Editing a minibinder against 5-formyltetrahydrofolate cyclo-ligase

The target was 5-formyltetrahydrofolate cyclo-ligase, an enzyme of folate metabolism, from Chlorobiaceae. The binding site lay across a helix and several loops, where charged side chains sat beside hydrophobic patches and exposed backbone.

Target sequence, possibly one domain of the protein: MEFAIESKPELRKRLLARRRAMTLERWLSDSEKIQAHAASLPKLREAARVHCYVSMEHDREARTLELLEKLALEGKAVYMPYIEQGIMKTSIYHSAQKFRISVSAPPTPEPLVLSGEERFEVVFVPLTGFDRRGGRIGFGKGWYDRFFSRLSGHGIHPVKIGLAFSFQEVPSVPCDPWDEPLDMVVTENEIINCQYNSK

Starting binder, 76 residues: SKEKKARYALDELILKLAAGELTQEGLDKMEDYINKNFKGEDKKDLMEVYDELKEIYEMKISGEIEDPDDIFLKYR

Backbone model:
């Protein structure tokens, strides 16, 4: 029996269901490895300004809090997304940052300290799926694509790093013209350079 | 730690509710668990999450929505 190639929405739904099926123990263990591998990246060590999302932990998104806290304690300028009325804004992440948790929205920083900073050297990108060429599947709302488009319009090109479980890899992500590819993906098993280093 | 384990157990309940097992029984279990294991501001914050889930459940029961993921994924 042969199936047609999955559309982006079908693939997103299947991969999200698989992520939601992770046991607590596996989710914690793999998240710890992912964060440790990310923390080891030379591009992150060299960066002064880092943007990183705060995980929707109740939905088994790979954890980022330990990474965020580590970067803040190292003295880096750490930033996180804040979504307001369809726009991804930037908030400062402080060591021991508090959050308001919601099931229908990403964690909101409390206090919220908005920043006009855009010159991020590294941006960590949430995803539901990825391929080795840097294709990614988000949640279908285009938050990060619009974010990167805005940065690019201002001449800013951060290193884009996905944090993923290895099972989220697919052979090929369906590509749209507006998609912003990842430069790297970090899984519990490896660090993947997604770029087509040769053209 | 015991506090960490209690929070992980609560997150597991929330995950099951978000994944389409949004039921009155599940909500009752969540409320009971919060009341037994959390105090102060933590309890208040978690009860707000519970209230949000209960509202989504009521929307499902009334037929206002068919799939709770229409709400859970709105800002994701």
């Amino acid at each position: 029996m042969e199936f047609a190639i999955e559309s982006k929405p079908e693939l997103r739904k299947r991969l999200l269901a698989r992520r939601r099926a992770m046991t607590l123990e596996r989710w914690l263990s793999d998240s710890e490895k992912i964060q440790a591998h990310a923390a080891s990246l030379p591009k992150l060590r060299e960066a002064a300004r880092v943007h990183c999302y705060v995980s929707m932990e109740h939905d088994r998104e790979a954890r980022t809090l330990e990474l965020l806290e580590k970067l803040a304690l190292e003295g880096k300028a750490v930033y996180m997304p804040y979504i307001e009325q369809g726009i991804m804004k930037t908030s400062i992440y402080h060591s021991a940052q508090k959050f308001r948790i919601s099931v229908s929205a990403p964690p909101t920083p409390e206090p919220l300290v908005l920043s006009g900073e855009e010159r991020f050297e590294v941006v960590f990108v949430p995803l539901t799926g990825f391929d080795r060429r840097g294709g990614r599947i988000g949640f279908g709302k285009g938050w990060y694509d619009r974010f990167f488009s805005r940065l690019s319009g201002h001449g800013i090109h951060p290193v884009k790093i996905g944090l993923a479980f290895s099972f989220q890899e697919v052979p090929s992500v369906p590509c749209d013209p507006w998609d912003e590819p990842l430069d790297m993906v970090v899984t519990e098993n490896e660090i993947i350079n997604c770029q087509y280093n040769s053209k | 730690s015991k506090e960490k384990k209690a929070r992980y157990a609560l997150d597991e309940l929330i995950l099951k509710l978000a994944a389409g097992e949004l039921t009155q029984e599940g909500l009752d279990k969540m409320e009971d668990y919060i009341n037994k294991n959390f105090k102060g501001e933590d309890k208040k914050d978690l009860m707000e999450v519970y209230d949000e889930l209960k509202e989504i459940y009521e929307m499902k029961i009334s037929g206002e929505i068919e799939d709770p993921d229409d709400i859970f994924l709105k800002y994701r």

Every structure and binding outcome here was predicted by modeling, and none was measured.

In the starting model, binder helix 1 lay against target R20, L24, L28 and the loop from E57 to R60. Helix 3 met the target stretch from R100 to S104, while helix 4 and the tail after it reached target L16, R20, M56, V103, A105 and F139. Edit positions refer to the binder. Each variant was made from and compared with the best design so far, called the reference.

The variant with I to Y at position 14 and D to K at position 69 was predicted to be strongly affinity-lowering. Binder I14 had rested against target H58, and D69 had formed a salt bridge with target R20. The variant could not be placed reliably. Reversing the charge beside an arginine was a plausible cause, though the bulkier tyrosine may have contributed.

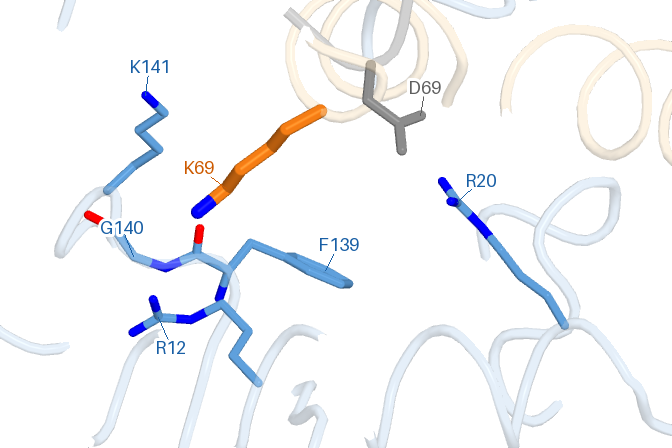
D to K at position 69, overlaid on the earlier pose, with the old side chain gray, the new one orange and target residues, including R12, R20 and K141, blue. The close-ups each come from a single predicted structure, whose polar contacts are dashed; the text follows the consensus of the predictions, so the two can differ.

With I to S at position 71 and K to W at position 74, modeled affinity came out behind the reference. The original residues had only grazed target S104 and K141, respectively, and the variant had no dependable pose, so the contacts did not explain the loss.

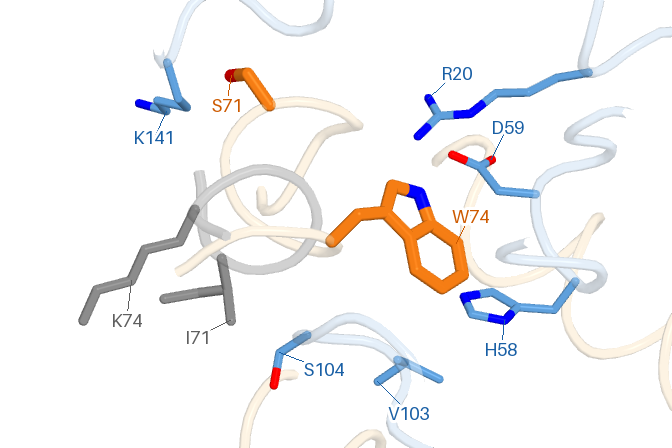
I to S at position 71 and K to W at position 74, overlaid on the earlier pose, with target V103, S104 and K141.

With F to E at position 72, the binder's hold was expected to loosen sharply. The phenylalanine had lain against target V103. No trustworthy complex emerged, but a carboxylate was probably a poor partner for that hydrophobic side chain.

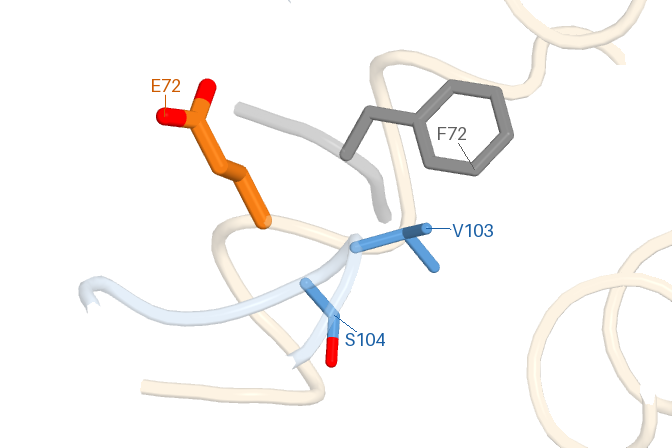
F to E at position 72, overlaid on the earlier pose beside target V103 and S104.

The variant with E to I at position 52 greatly underperformed the reference in predicted binding. Binder E52 had hydrogen-bonded to target S102 and S104 and to the backbone of V103 and S104. An isoleucine side chain cannot make such bonds, which may be why the binder's placement became uncertain.

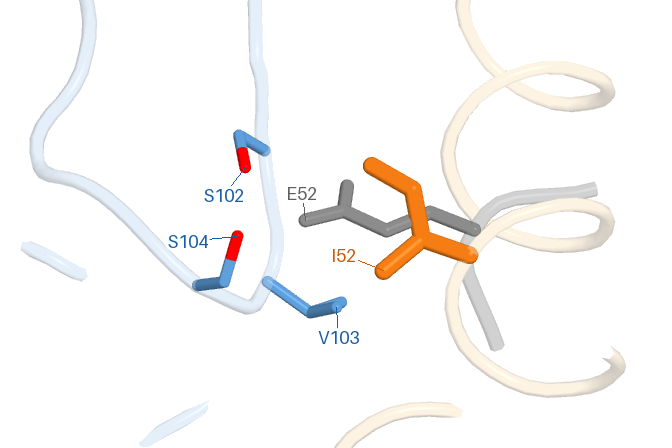
E to I at position 52, overlaid on the earlier pose beside target S102, V103 and S104.

L to E at position 15 was computed to lower affinity severely. The leucine had nestled against target R20, H58, D59 and R60. The new contacts were unresolved, but despite the nearby arginines, partly burying an acid close to target D59 may have been costly.

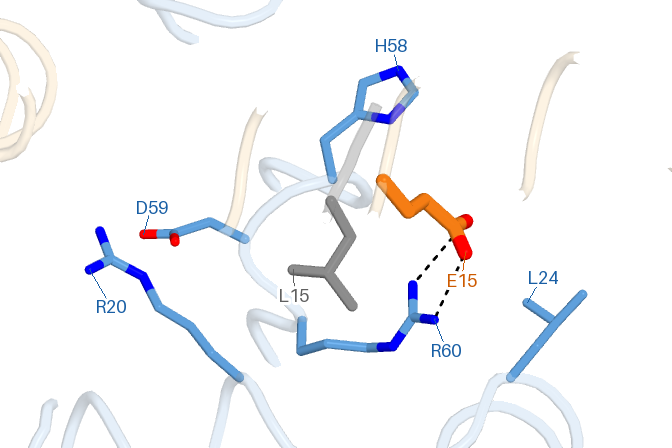
L to E at position 15, with target R20, H58, D59 and R60.

For L to N at position 53 with Y to L at position 75, predicted affinity fell far behind the reference. Binder L53 had touched target V103, and Y75 had covered target A105. The model gave no firm placement; either added polarity or the missing ring could have weakened hydrophobic packing.

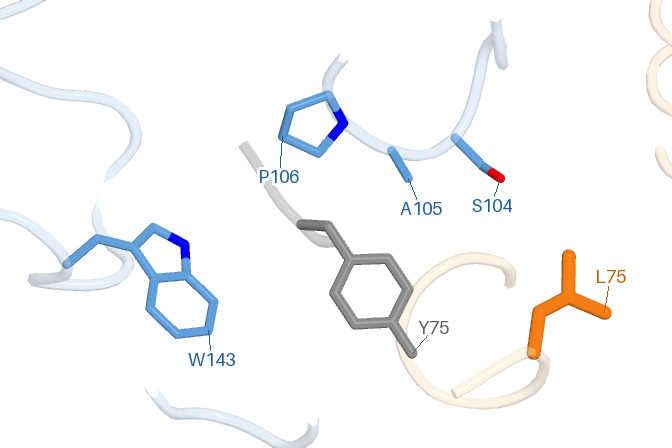
Y to L at position 75, overlaid on the earlier pose near target A105, P106 and W143.

Given L to Y at position 15, E to N at position 52, F to V at position 72 and Y to L at position 75, the modeled hold loosened greatly. The edits altered the partners of target H58 to R60 and S102 to A105 all at once. No reliable pose remained, and no single edit could be blamed.

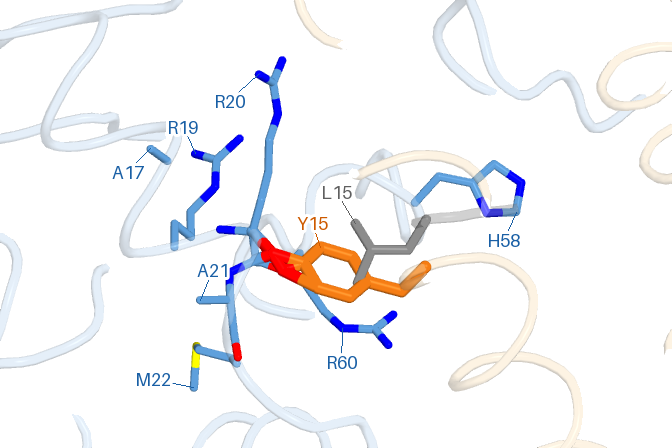
L to Y at position 15, with target R20, H58 and R60.

The variant with E to W at position 52 and D to L at position 69 fell far short of the reference in computed binding. It gave up the acids that had bonded to the target's S102 to S104 loop and paired with R20. Its pose was uncertain, and hydrophobic bulk apparently did not make up for those polar links.

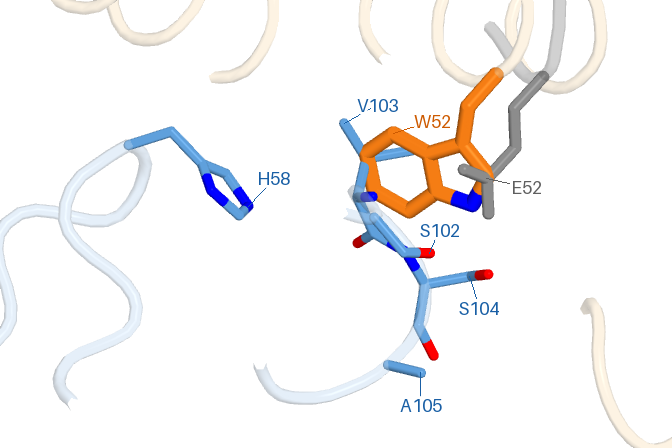
E to W at position 52, overlaid on the earlier pose near target H58, S102, V103 and S104.

L to K at position 15 was predicted to be strongly affinity-lowering. No convincing arrangement replaced the leucine's packing between target R20 and R60. Since both glutamate and lysine fared badly, this spot seemed to disfavor charge of either sign.

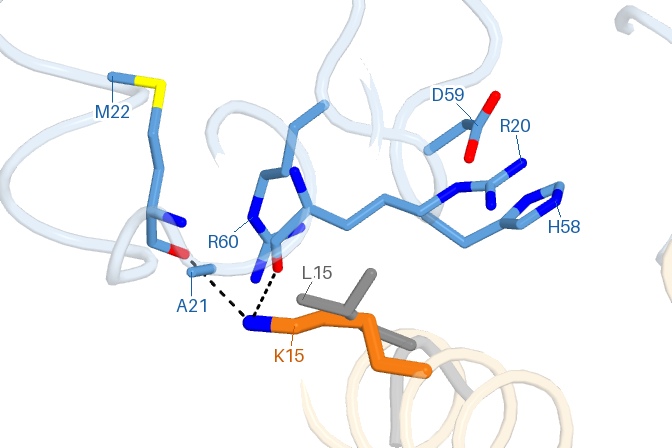
L to K at position 15, with target R20, H58, D59 and R60.

With I to S at position 71 alone, modeled affinity came out far behind the reference. The isoleucine had scarcely reached target S104 and the variant's pose was unsettled, so contacts offered no explanation. Binder I71 may have supported the binder's own fold, and the tryptophan at position 74 may have softened the loss in the earlier pairing.

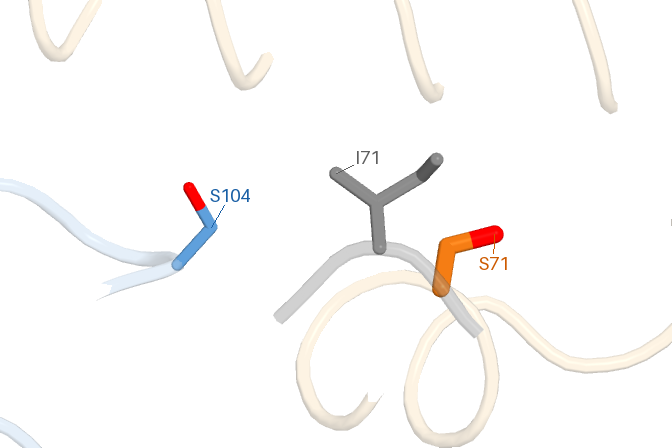
I to S at position 71, with target S104.

With A to Y at position 19 and V to M at position 49, the binder's hold was expected to stay about the same. Binder A19 had only brushed target R20, whereas Y19 lay against R20, H58 and D59 and hydrogen-bonded to the V103 backbone. Binder M49 kept the contact with target I101 and added H58 and V103. Elsewhere, binder F72 gained target S104, but L15 lost target D59 and L73 lost target L16. The added contacts brought no clear benefit, and the edits were not kept.

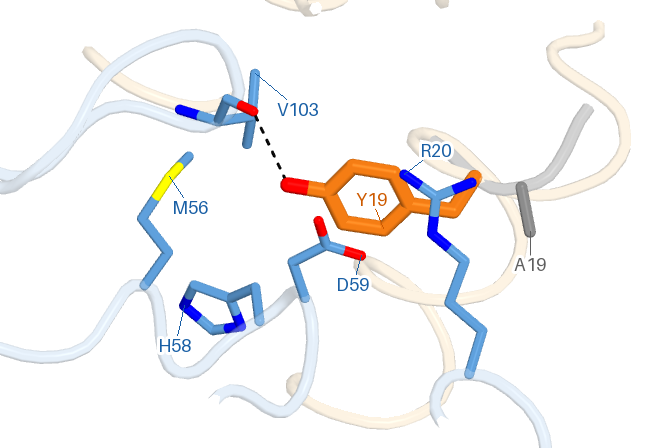
A to Y at position 19, with target R20, H58, D59 and V103.

The variant with E to D at position 48 and L to F at position 53 underperformed the reference in predicted binding. The shorter acid may have strained the salt bridge to target R100, or the larger ring may have crowded target V103. Without a dependable pose, neither idea could be checked.

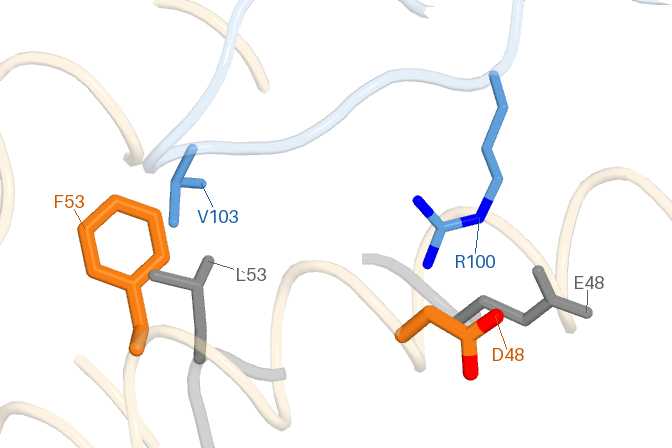
E to D at position 48 and L to F at position 53, with target R100 and V103.

I to L at position 71 with K to R at position 74 was modeled as affinity-preserving. Both edits conserved side-chain character and stayed peripheral: L71 skimmed target S104, and R74 skimmed target S104, K141 and W143. The starting design remained the reference.

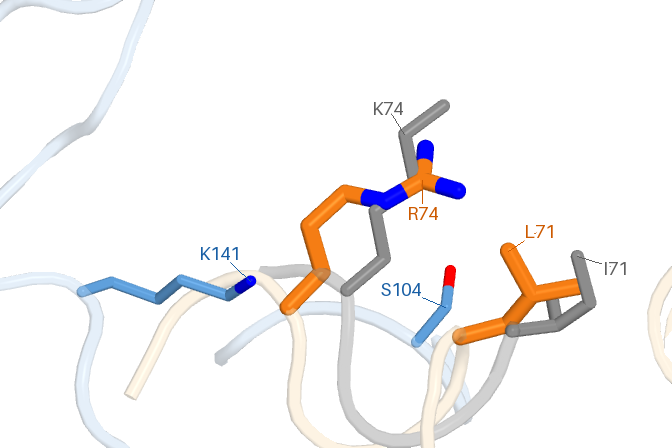
I to L at position 71 and K to R at position 74, with target S104 and K141.

With A to K at position 18, predicted affinity came out far ahead of the reference. The alanine had hardly reached target R20. The longer lysine lay along it and formed a salt bridge with target D59, which probably outweighed repulsion from the arginine. Binder I14 and I56 gained contact with target V103 as L53 lost it, and F72 met target S104. Binder L15 left target D59, and the bridge from E48 to target R100 disappeared. This variant became the reference.

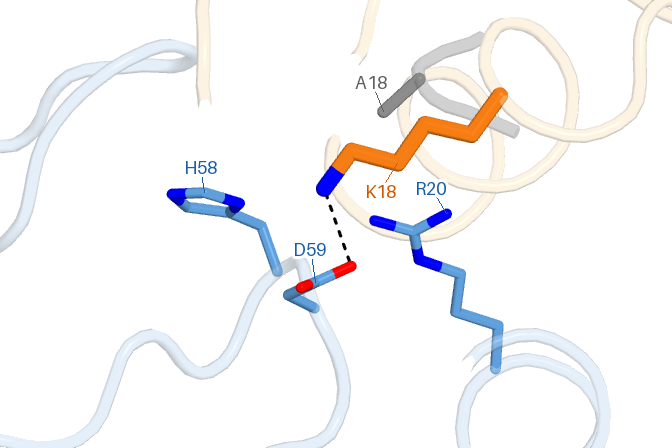
A to K at position 18, with target R20, H58 and D59.

With L to I at position 73, the modeled hold was essentially unchanged. In the new reference, binder L73 leaned on target F139, whereas isoleucine made no lasting contact. That packing seemed to contribute little, and the edit was dropped.

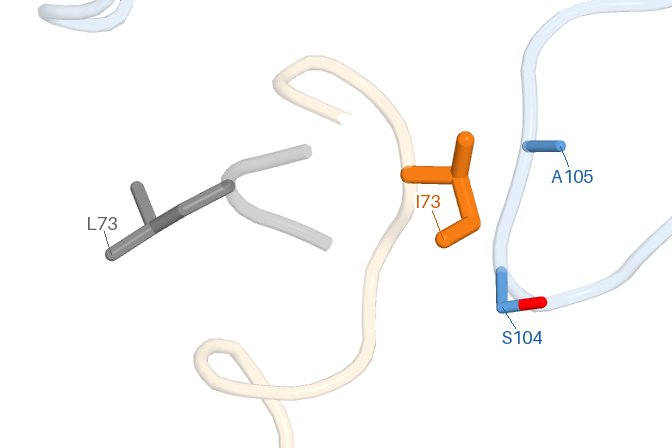
L to I at position 73, with the old binder overlaid on the new pose near target S104 and A105.

The variant with L to N at position 73 and K to W at position 74 outperformed the reference in predicted binding. Position 73 traded its contact with target F139 for a backbone-to-backbone hydrogen bond with target S104. Position 74 kept its backbone hydrogen bond to target W143, while the new indole covered target M56 and F139, suitable hydrophobic partners for a large ring. Binder E48 also regained its bridge to target R100. The edits' shares could not be separated, and both entered the reference.

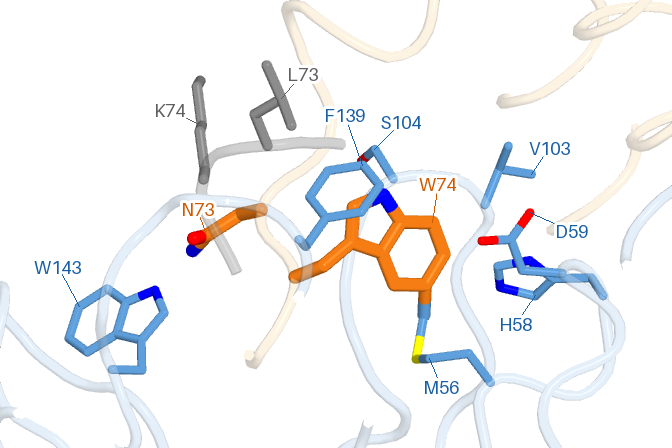
L to N at position 73 and K to W at position 74, with the old binder overlaid on the new pose near target M56, S104, F139 and W143.

The variant with D to Y at position 11, L to T at position 15, W to K at position 74 and Y to F at position 75 was predicted to be affinity-enhancing. Binder D11 had touched target H58; Y11 covered both E57 and H58, possibly relieving the repulsion from E57 seen in the starting model. Binder T15 stayed against target R20 and R60, left D59 and hydrogen-bonded to the H58 backbone, suggesting that a small, neutral polar residue fitted where charged ones had not.

Restoring K74 gave up the indole's packing but preserved the backbone bond to target W143. Position 75 shifted from target P81, I83 and P106 to I83, A105 and W143, a largely nonpolar patch suited to phenylalanine. Binder Y8 gained packing with target W27 and a hydrogen bond to R63, and K18 gained a backbone hydrogen bond to target R20, while I14 and I56 lost target V103. No edit could be credited alone, and all were carried forward.

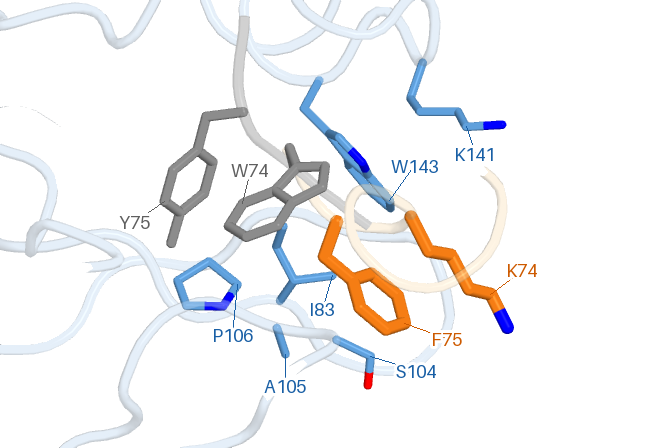
W to K at position 74 and Y to F at position 75, with the old binder overlaid on the new pose near target I83, A105, K141 and W143.

That variant was the best overall, with predicted binding far better than the start and a confidently modeled interface. Its new residues were Y11, T15, K18, N73 and F75.

Final sequence: SKEKKARYALYELITKLKAGELTQEGLDKMEDYINKNFKGEDKKDLMEVYDELKEIYEMKISGEIEDPDDIFNKFR

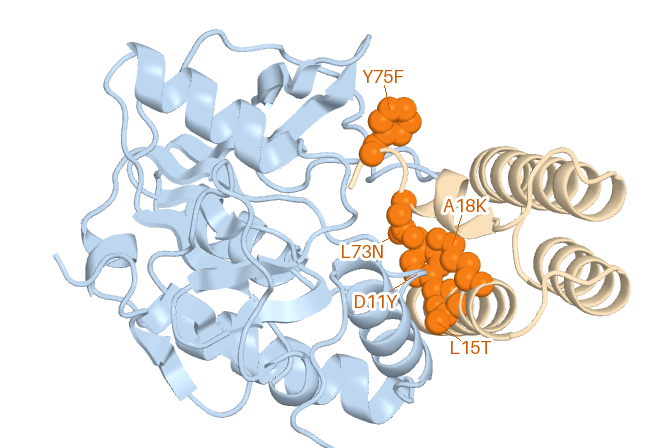
The whole final complex, with the target pale blue, the binder pale orange and side chains that differ from the start as orange spheres.

The predictions favored a binder that engaged both the target's E57 to R60 loop and its S102 to A105 loop. On binder helix 1, the clearest gain came from a long, positive side chain at position 18 reaching target D59. Position 15 suited uncharged leucine or threonine, and the best design set tyrosines at positions 8 and 11 against the target helix and the E57 and H58 pair, respectively. At the other loop, the predictions favored a hydrogen-bonding glutamate at position 52 and a hydrophobic ring at 72 against target V103, with isoleucine or leucine at 71.

Less isolated evidence supported an acid at position 69 facing target R20, asparagine at 73 and an aromatic ring at 75. Binder R76, never edited, packed into the site and paired with target E61 in the final model. The predictions argued against either charge at position 15, a hydrophobic replacement at 52, serine at 71 and an acid at 72.